Refining a minibinder against a DUF1667 protein

Our target is a DUF1667 domain-containing protein from Eubacteriales, possibly just one domain of the full protein.

Target sequence: MKRSRGEERKVMERRLICINCPRGCELIVETDDTSGAFISVEGSACIRGSSFALAEINRPERMMTSVVSIKGAKNCMLPVISRRPLPKAKIVEAVRAMRAITVDAPVHEGDIIARDIVGTGVDVIAARSL

The site combines strands and loops, where backbone groups are available for hydrogen bonding, with a helix carrying both hydrophobic and positively charged side chains. We approach it with a helical minibinder of 84 residues.

Starting binder: GMSKIEFFEEMYSIADKQYQKYLEEYGDEEKAENIEMFFLALGNDYVNAGGKLSKKQLKKLAKEYLKEFKLDEKYYKIFEDFLN

Predicted starting complex, target first:
């Protein structure tokens, strides 16, 4: 951590692993200690790493992956995925909401399994056919 | 090779097992949830990356999640054993 004596401002350092490519760049992100605002990032091999870091600090989002129960198929669980990213903070709640769902085979990839998951406005679809 | 969806399914299975084990043993639901989140976050990141994360990337990511969720090193070891 570096401290600016003239402005009495402190920065915080966060380490992130970029998931946008196989290189797995370790990103060193500086944020303002008081506000949490993004200041800078080092370690990115491309613009996607910098964009990942900014998004992760300001508005972390992920596609939600989970499973639901399925009857009448050789498998007892059907993998599902959200149609769009959700707030990262909602992912665990969304995954758990899927535990209460049971569907009947046949199901085709892309079929809507649940609508408006956990109040996000995002639908969840079958990730494969069964 | 394991598909990205199969990888997530394995993480989900491990997460559920470790959650139930911790909850039964200690009764601390908040800690059990953090243990579950560790594995689910790894599985979900793998899917979000299109199944393209290397074992090295996954190990680095797991170490960061271990710190984030303030978890015992044994959960990292469980994940590492799964990768091997």
């Amino acid at each position: 951590m570096k401290r600016s004596r003239g402005e009495e401002r402190k920065v915080m350092e966060r380490r992130l692993i970029c998931i946008n490519c196989p290189r797995g760049c370790e990103l060193i992100v500086e944020t303002d200690d008081t506000s949490g605002a993004f200041i800078s990032v080092e370690g990115s091999a491309c613009i996607r790493g910098s964009s990942f870091a900014l998004a992760e600090i300001n508005r972390p989002e992920r596609m939600m992956t989970s499973v639901v129960s399925i009857k009448g198929a050789k498998n007892c669980m059907l993998p599902v995925i959200s149609r769009r990213p959700l707030p990262k903070a909602k992912i665990v709640e969304a995954v758990r909401a899927m535990r209460a769902i049971t569907v009947d085979a046949p199901v085709h990839e892309g079929d809507i399994i649940a609508r408006d998951i956990v109040g996000t406005g995002v639908d969840v679809i079958a990730a494969r056919s069964l | 090779g394991m598909s990205k969806i199969e990888f997530f399914e394995e993480m989900y299975s491990i997460a559920d097992k470790q959650y139930q084990k911790y909850l039964e043993e200690y009764g601390d639901e908040e800690k059990a949830e953090n243990i579950e989140m560790f594995f689910l976050a790894l599985g979900n990141d793998y899917v979000n990356a299109g199944g393209k994360l290397s074992k090295k990337q996954l190990k680095k990511l797991a170490k960061e999640y271990l710190k984030e969720f303030k978890l015992d090193e044994k959960y990292y070891k469980i994940f590492e054993d799964f990768l091997n």

At the outset, the binder's first helix lies along target T65 to V67. Its second reaches from target V92, R96 and R99 across to R62 and M63, and its third meets target I17 and the loop from C21 to G24.

All structures and binding changes here come from computer prediction, and none is measured. Each design makes two substitutions in the binder and is compared with the baseline, the best design up to that point.

Design 1. With F8Y and D45E, the binder is predicted to hold the target about as avidly as the baseline. In the first helix, tyrosine keeps phenylalanine's contacts with target T65 and S66, reaches V67, and hydrogen-bonds to the T65 backbone. In the second, glutamate preserves the salt bridge to target R62 but leaves I19, while binder N44 loses its bond to the T65 backbone. Gains and losses may cancel, and the baseline stays.

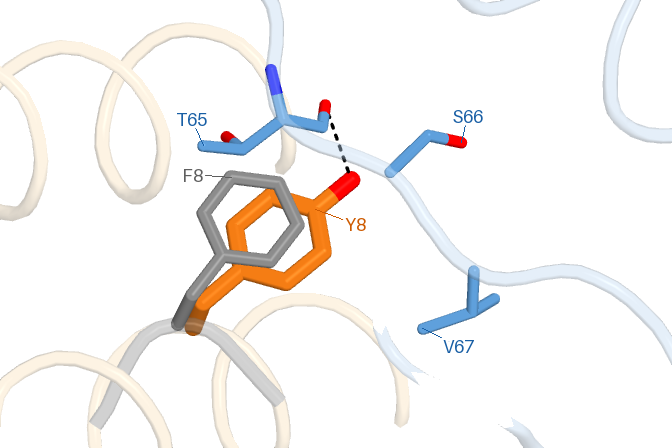
F8Y beside target T65, S66 and V67, with the old side chain gray, the new one orange and target residues blue. Here and below, any dashes link polar atoms that lie close in one sampled model; only those that persist from model to model count as bonds in the text.

Design 2. When E36D and A49G enter the second helix, predicted binding is essentially unchanged. Glutamate 36 pairs with target R96 and R99; the shorter aspartate reaches only R99, which may be enough here. Position 49 just grazes target I19 as either alanine or glycine. We keep neither substitution.

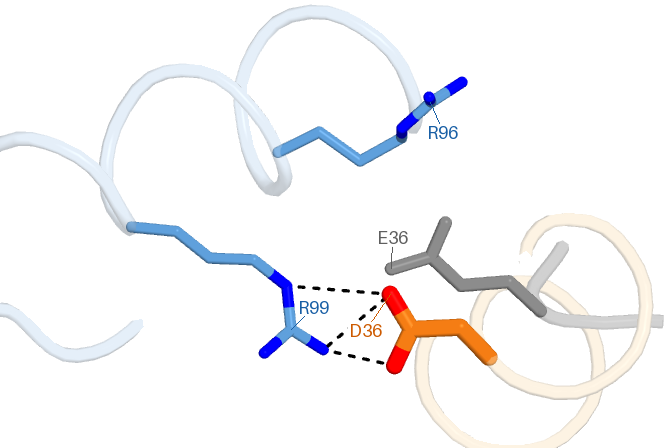
E36D with target R96 and R99.

Design 3. The computed affinity of the M37G, K60I variant comes out far ahead of the baseline. In the third helix, isoleucine keeps lysine's contact with target I17 and adds R15, plausibly helped by shedding a positive charge near that arginine. Glycine gives up most of methionine's contact with target V92, yet binder L40 and N44 now reach target V95 and I91. Removing bulk may let the second helix settle closer. We cannot divide the credit, and both substitutions enter the baseline.

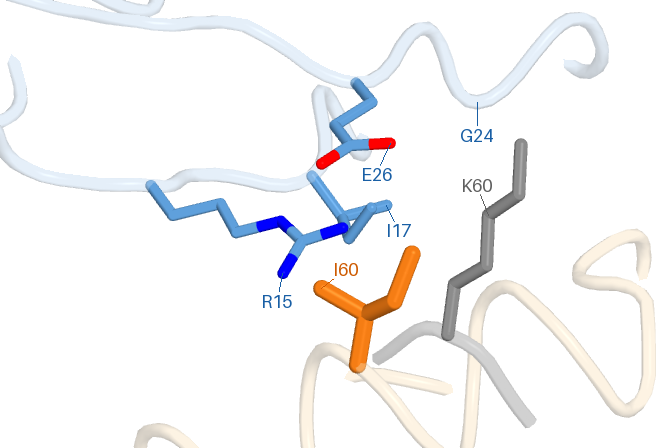
K60I among target R15, I17, G24 and E26.

Design 4. After F8Q and E64N, modelled binding improves. Glutamine trades the ring's packing against target T65 for a hydrogen bond to its backbone. In the third helix, asparagine likewise turns a contact with target R15 into a backbone hydrogen bond. Binder Y12 also gains a bond to target S66, and binder D16 a salt bridge to target R99. Amides seem well suited to these strand backbones, and we carry both forward.

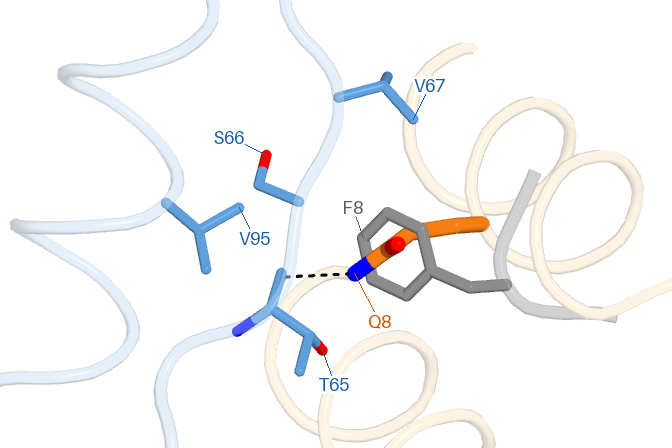
F8Q with target T65, S66, V67 and V95.

Design 5. It seems that Q57F with N64D is strongly unfavorable to predicted binding. No reliable bound arrangement emerges, so we can reason only from the old contacts. Binder Q57 hydrogen-bonds to the backbone of target R23 and G24, which phenylalanine's ring cannot do. Aspartate lacks the amide donor that binder N64 may offer the target's R15 backbone. Either change could be responsible, and the baseline stands.

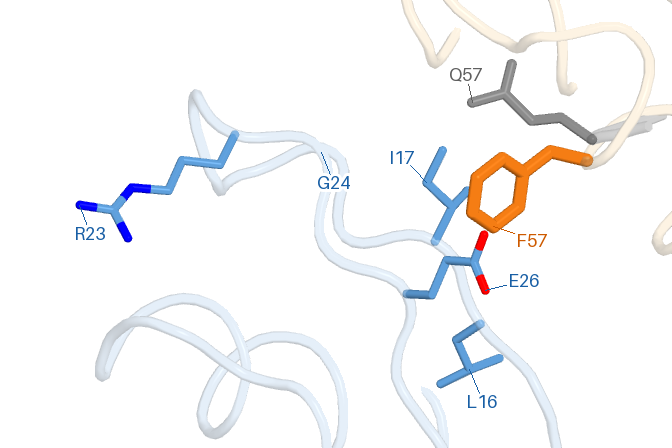
Q57F near target L16, I17, R23, G24 and E26.

Design 6. The binder with E33K and N44D should, by prediction, bind far less avidly than the baseline. In the second helix, N44 hydrogen-bonds to the backbone of target M63 and T65 and to the T65 side chain, and rests against I91. Aspartate keeps only the T65 bonds, and its charge may be costly in so enclosed a spot. Position 33 makes little contact either way, though lysine brings positive charge toward a positive target helix. Both are dropped.

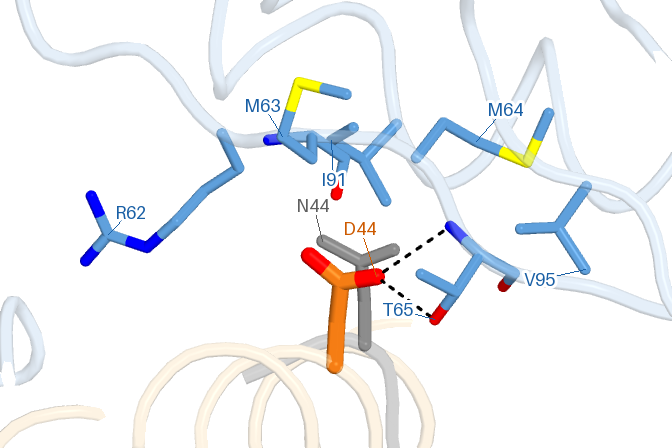
N44D among target R62, M63, M64, T65, I91 and V95.

Design 7. When Q8Y and N48K are introduced, predicted binding is greatly weakened, and the binder finds no dependable placement. Binder N48 normally sits against target I19 and M63, bonding to the M63 backbone. A long, positive lysine may fit poorly there, close to target R62. Tyrosine 8 is tolerated in design 1, which points suspicion at lysine, although the background has since changed. We keep the baseline.

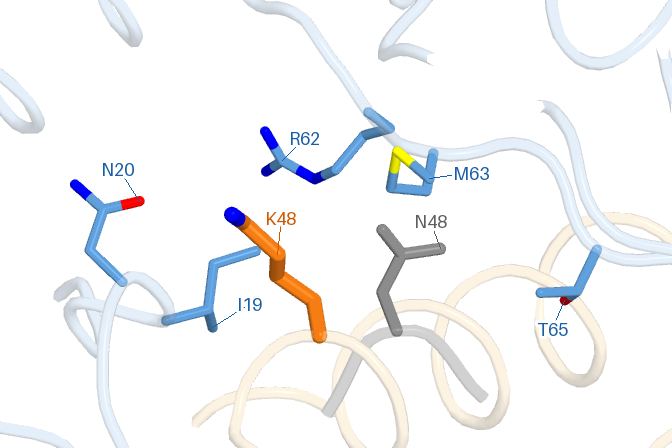
N48K near target I19, N20, R62, M63 and T65.

Design 8. The predicted affinity of the N48T, Y65V variant falls far behind. Threonine retains the bond to the target's M63 backbone but shifts its packing from M63 to R62. In the third helix, the small valine loses tyrosine's contact with target K88. Farther away, binder Q8 and Y12 lose their bonds to target T65 and S66, suggesting that the whole binder shifts. Neither substitution stays.

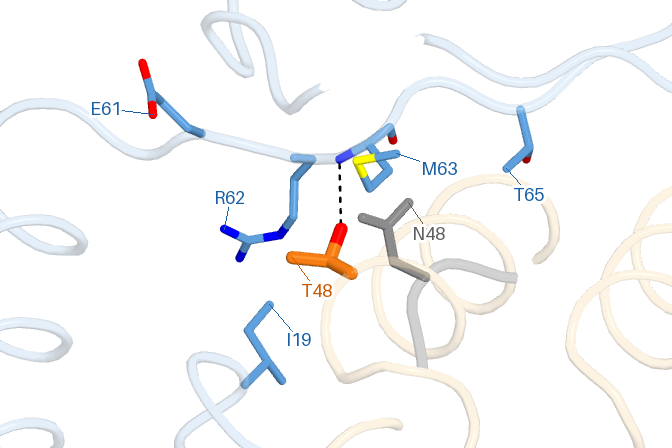
N48T with target I19, E61, R62, M63 and T65.

Design 9. With Q8Y and N44L, computed binding is sharply reduced. Tyrosine still hydrogen-bonds to the target's T65 backbone, as glutamine does. Leucine nestles against target M64, T65 and I91, but cannot replace asparagine's hydrogen bonds. Covering polar groups without giving them partners is a plausible cost, though tyrosine may contribute too. The baseline holds.

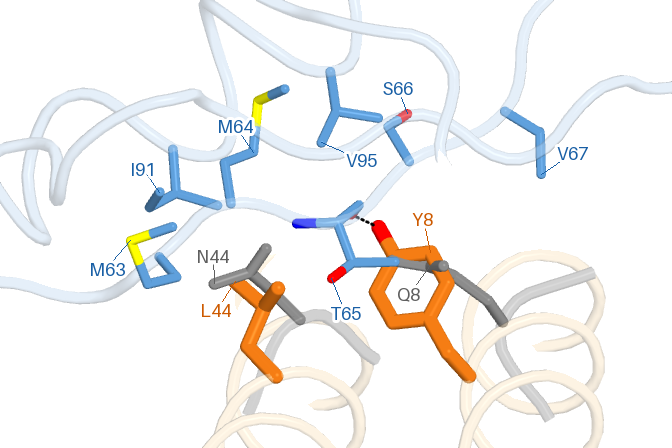
N44L and Q8Y with target M63 to V67, I91 and V95.

Design 10. Q57L together with F69H appears highly unfavorable to modelled binding. Leucine preserves glutamine's packing against target I17 and G24, but the hydrogen bonds to the R23 and G24 backbone disappear. Binder F69 only brushes target V92, and histidine makes no lasting contact, so any cost there might lie within the binder's own fold. We discard the pair.

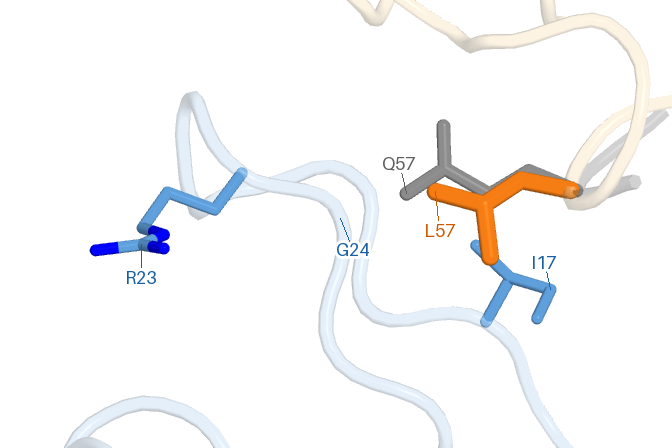
Q57L beside target I17, R23 and G24.

Design 11. The binder with D16H and E68K is expected to bind much less avidly. Histidine in the first helix gives up the salt bridge to target R99. Lysine in the third replaces a salt bridge to target K88 with two positive charges side by side. Both changes remove acidic partners from the target's basic helix, a likely explanation, and neither is kept.

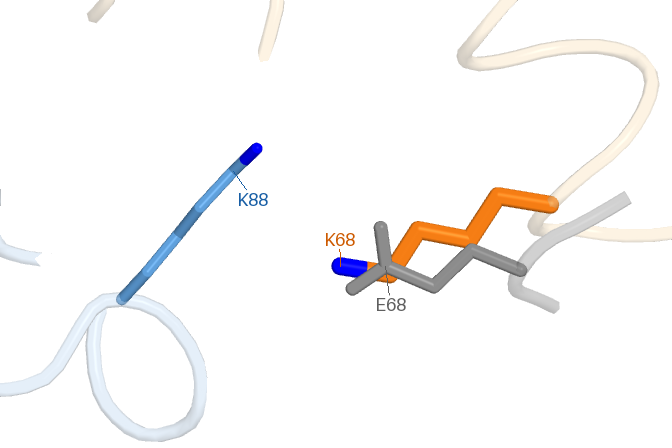
E68K beside target K88.

Design 12. Introducing L40I and Q57L weakens predicted binding. Isoleucine keeps leucine's contact with target V95 and adds V92, but position 57 again loses its bonds to the target's loop backbone. Q57L is common to this decline and the larger one in design 10, which implicates those bonds without isolating them. The baseline is unchanged.

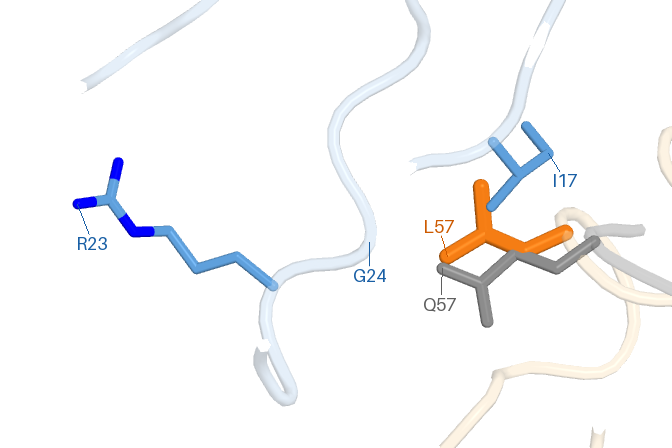
Q57L with target I17, R23 and G24.

Design 13. In computed affinity, the K52F, L53I variant comes out behind. Both positions lie in the loop between the binder's second and third helices. Phenylalanine rests on target P22 just as lysine does, and isoleucine gives up only faint contacts with target I17 and I19. These contacts do not really explain the decline. We leave the loop as it was.

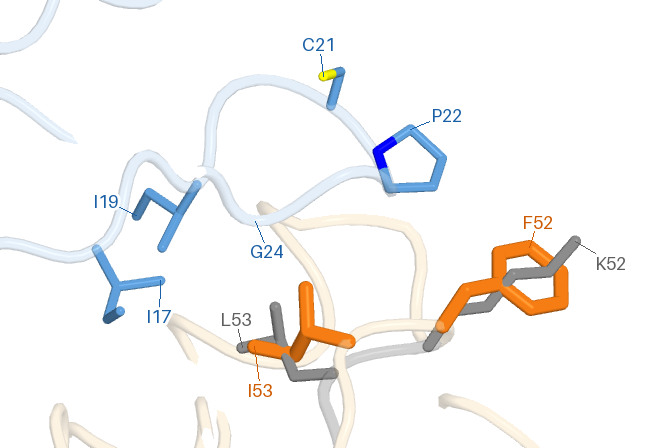
L53I and K52F near target I17, I19, C21, P22 and G24.

Design 14. After A41Y and N48Y, predicted binding is reduced. In the second helix, tyrosine 41 reaches well beyond alanine, touching target K88, I91 and V92 and bonding to the K88 backbone. Tyrosine 48 keeps its contacts with target I19 and M63 but loses the M63 backbone bond, and binder D16 parts from target R99. The added bulk apparently does not repay these losses, so neither substitution is retained.

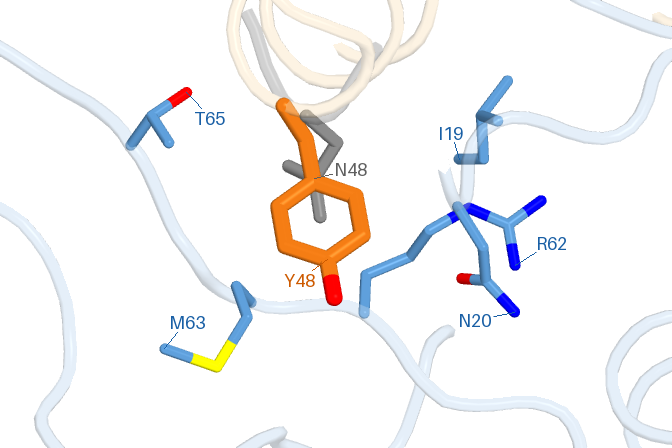
N48Y among target I19, N20, R62, M63 and T65.

Design 15. E36Y with N44Y looks strongly unfavorable to predicted binding. Tyrosine 36 offers a hydrogen bond to target R99 in place of salt bridges to R96 and R99. Tyrosine 44 touches target R62 and I91 but makes none of asparagine's hydrogen bonds. As with aspartate and leucine at 44, the link to the target's M63 backbone is lost, a possible common cause. The baseline remains.

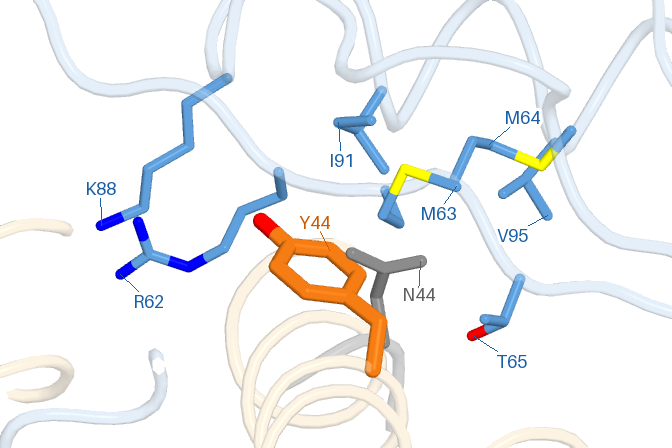
N44Y with target R62 to T65, K88, I91 and V95.

Design 16. With E9L and Y12F in the first helix, the binder should bind more avidly than the baseline, according to the prediction. Glutamate hardly reaches target M77, whereas leucine makes a hydrophobic contact with it. Phenylalanine stays against target V95 and R99, leaves V67, and touches S66 without tyrosine's hydrogen bond. A more nonpolar face may suit this patch, though we cannot separate the two effects. Both join the baseline.

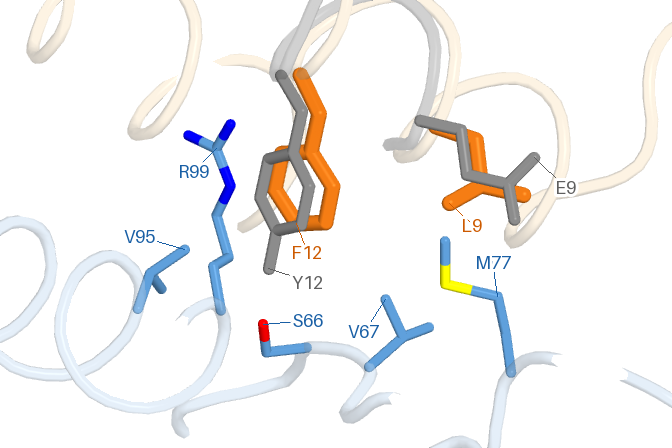
Y12F and E9L with target S66, V67, M77, V95 and R99.

That makes design 16 the best overall. It carries F8Q, E9L, Y12F, M37G, K60I and E64N, and is predicted to bind far better than the starting binder, with a confidently modelled interface.

Final binder: GMSKIEFQLEMFSIADKQYQKYLEEYGDEEKAENIEGFFLALGNDYVNAGGKLSKKQLKILAKNYLKEFKLDEKYYKIFEDFLN

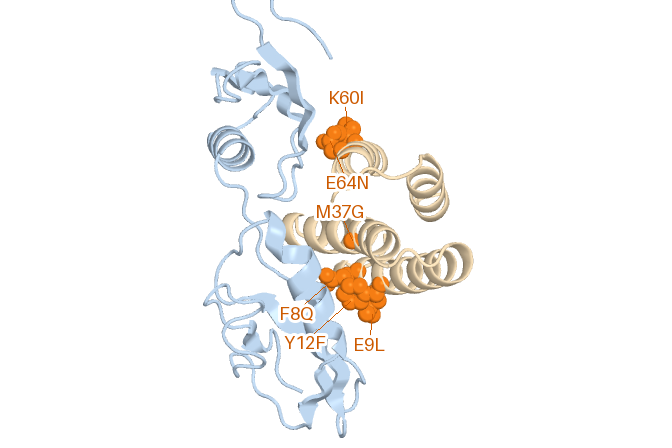
The final complex, with the target pale blue, the binder pale orange and side chains that differ from the start shown as orange spheres.

So what does this target want? Since substitutions come in pairs, our reading of any single position is an inference. The predictions favor amide side chains that hydrogen-bond to the target's backbone: binder N44 to target M63 and T65, N48 to M63, Q57 to R23 and G24, Q8 to T65, and N64 to R15. They also favor acids facing the target's basic residues, with binder D16 and E36 at target R99, E36 also at R96, E68 at K88, and D45 at R62.

Around these polar anchors, the favored design places hydrophobic side chains: binder L9 on target M77, F12 and L40 on V95, I60 on R15 and I17, and Y65 along K88, with minimal bulk at position 37. The predictions argue against putting positive charge opposite the target's basic helix, and against trading the amides at binder 44, 48 and 57 for hydrophobic or charged groups, even when the replacement still touches the target.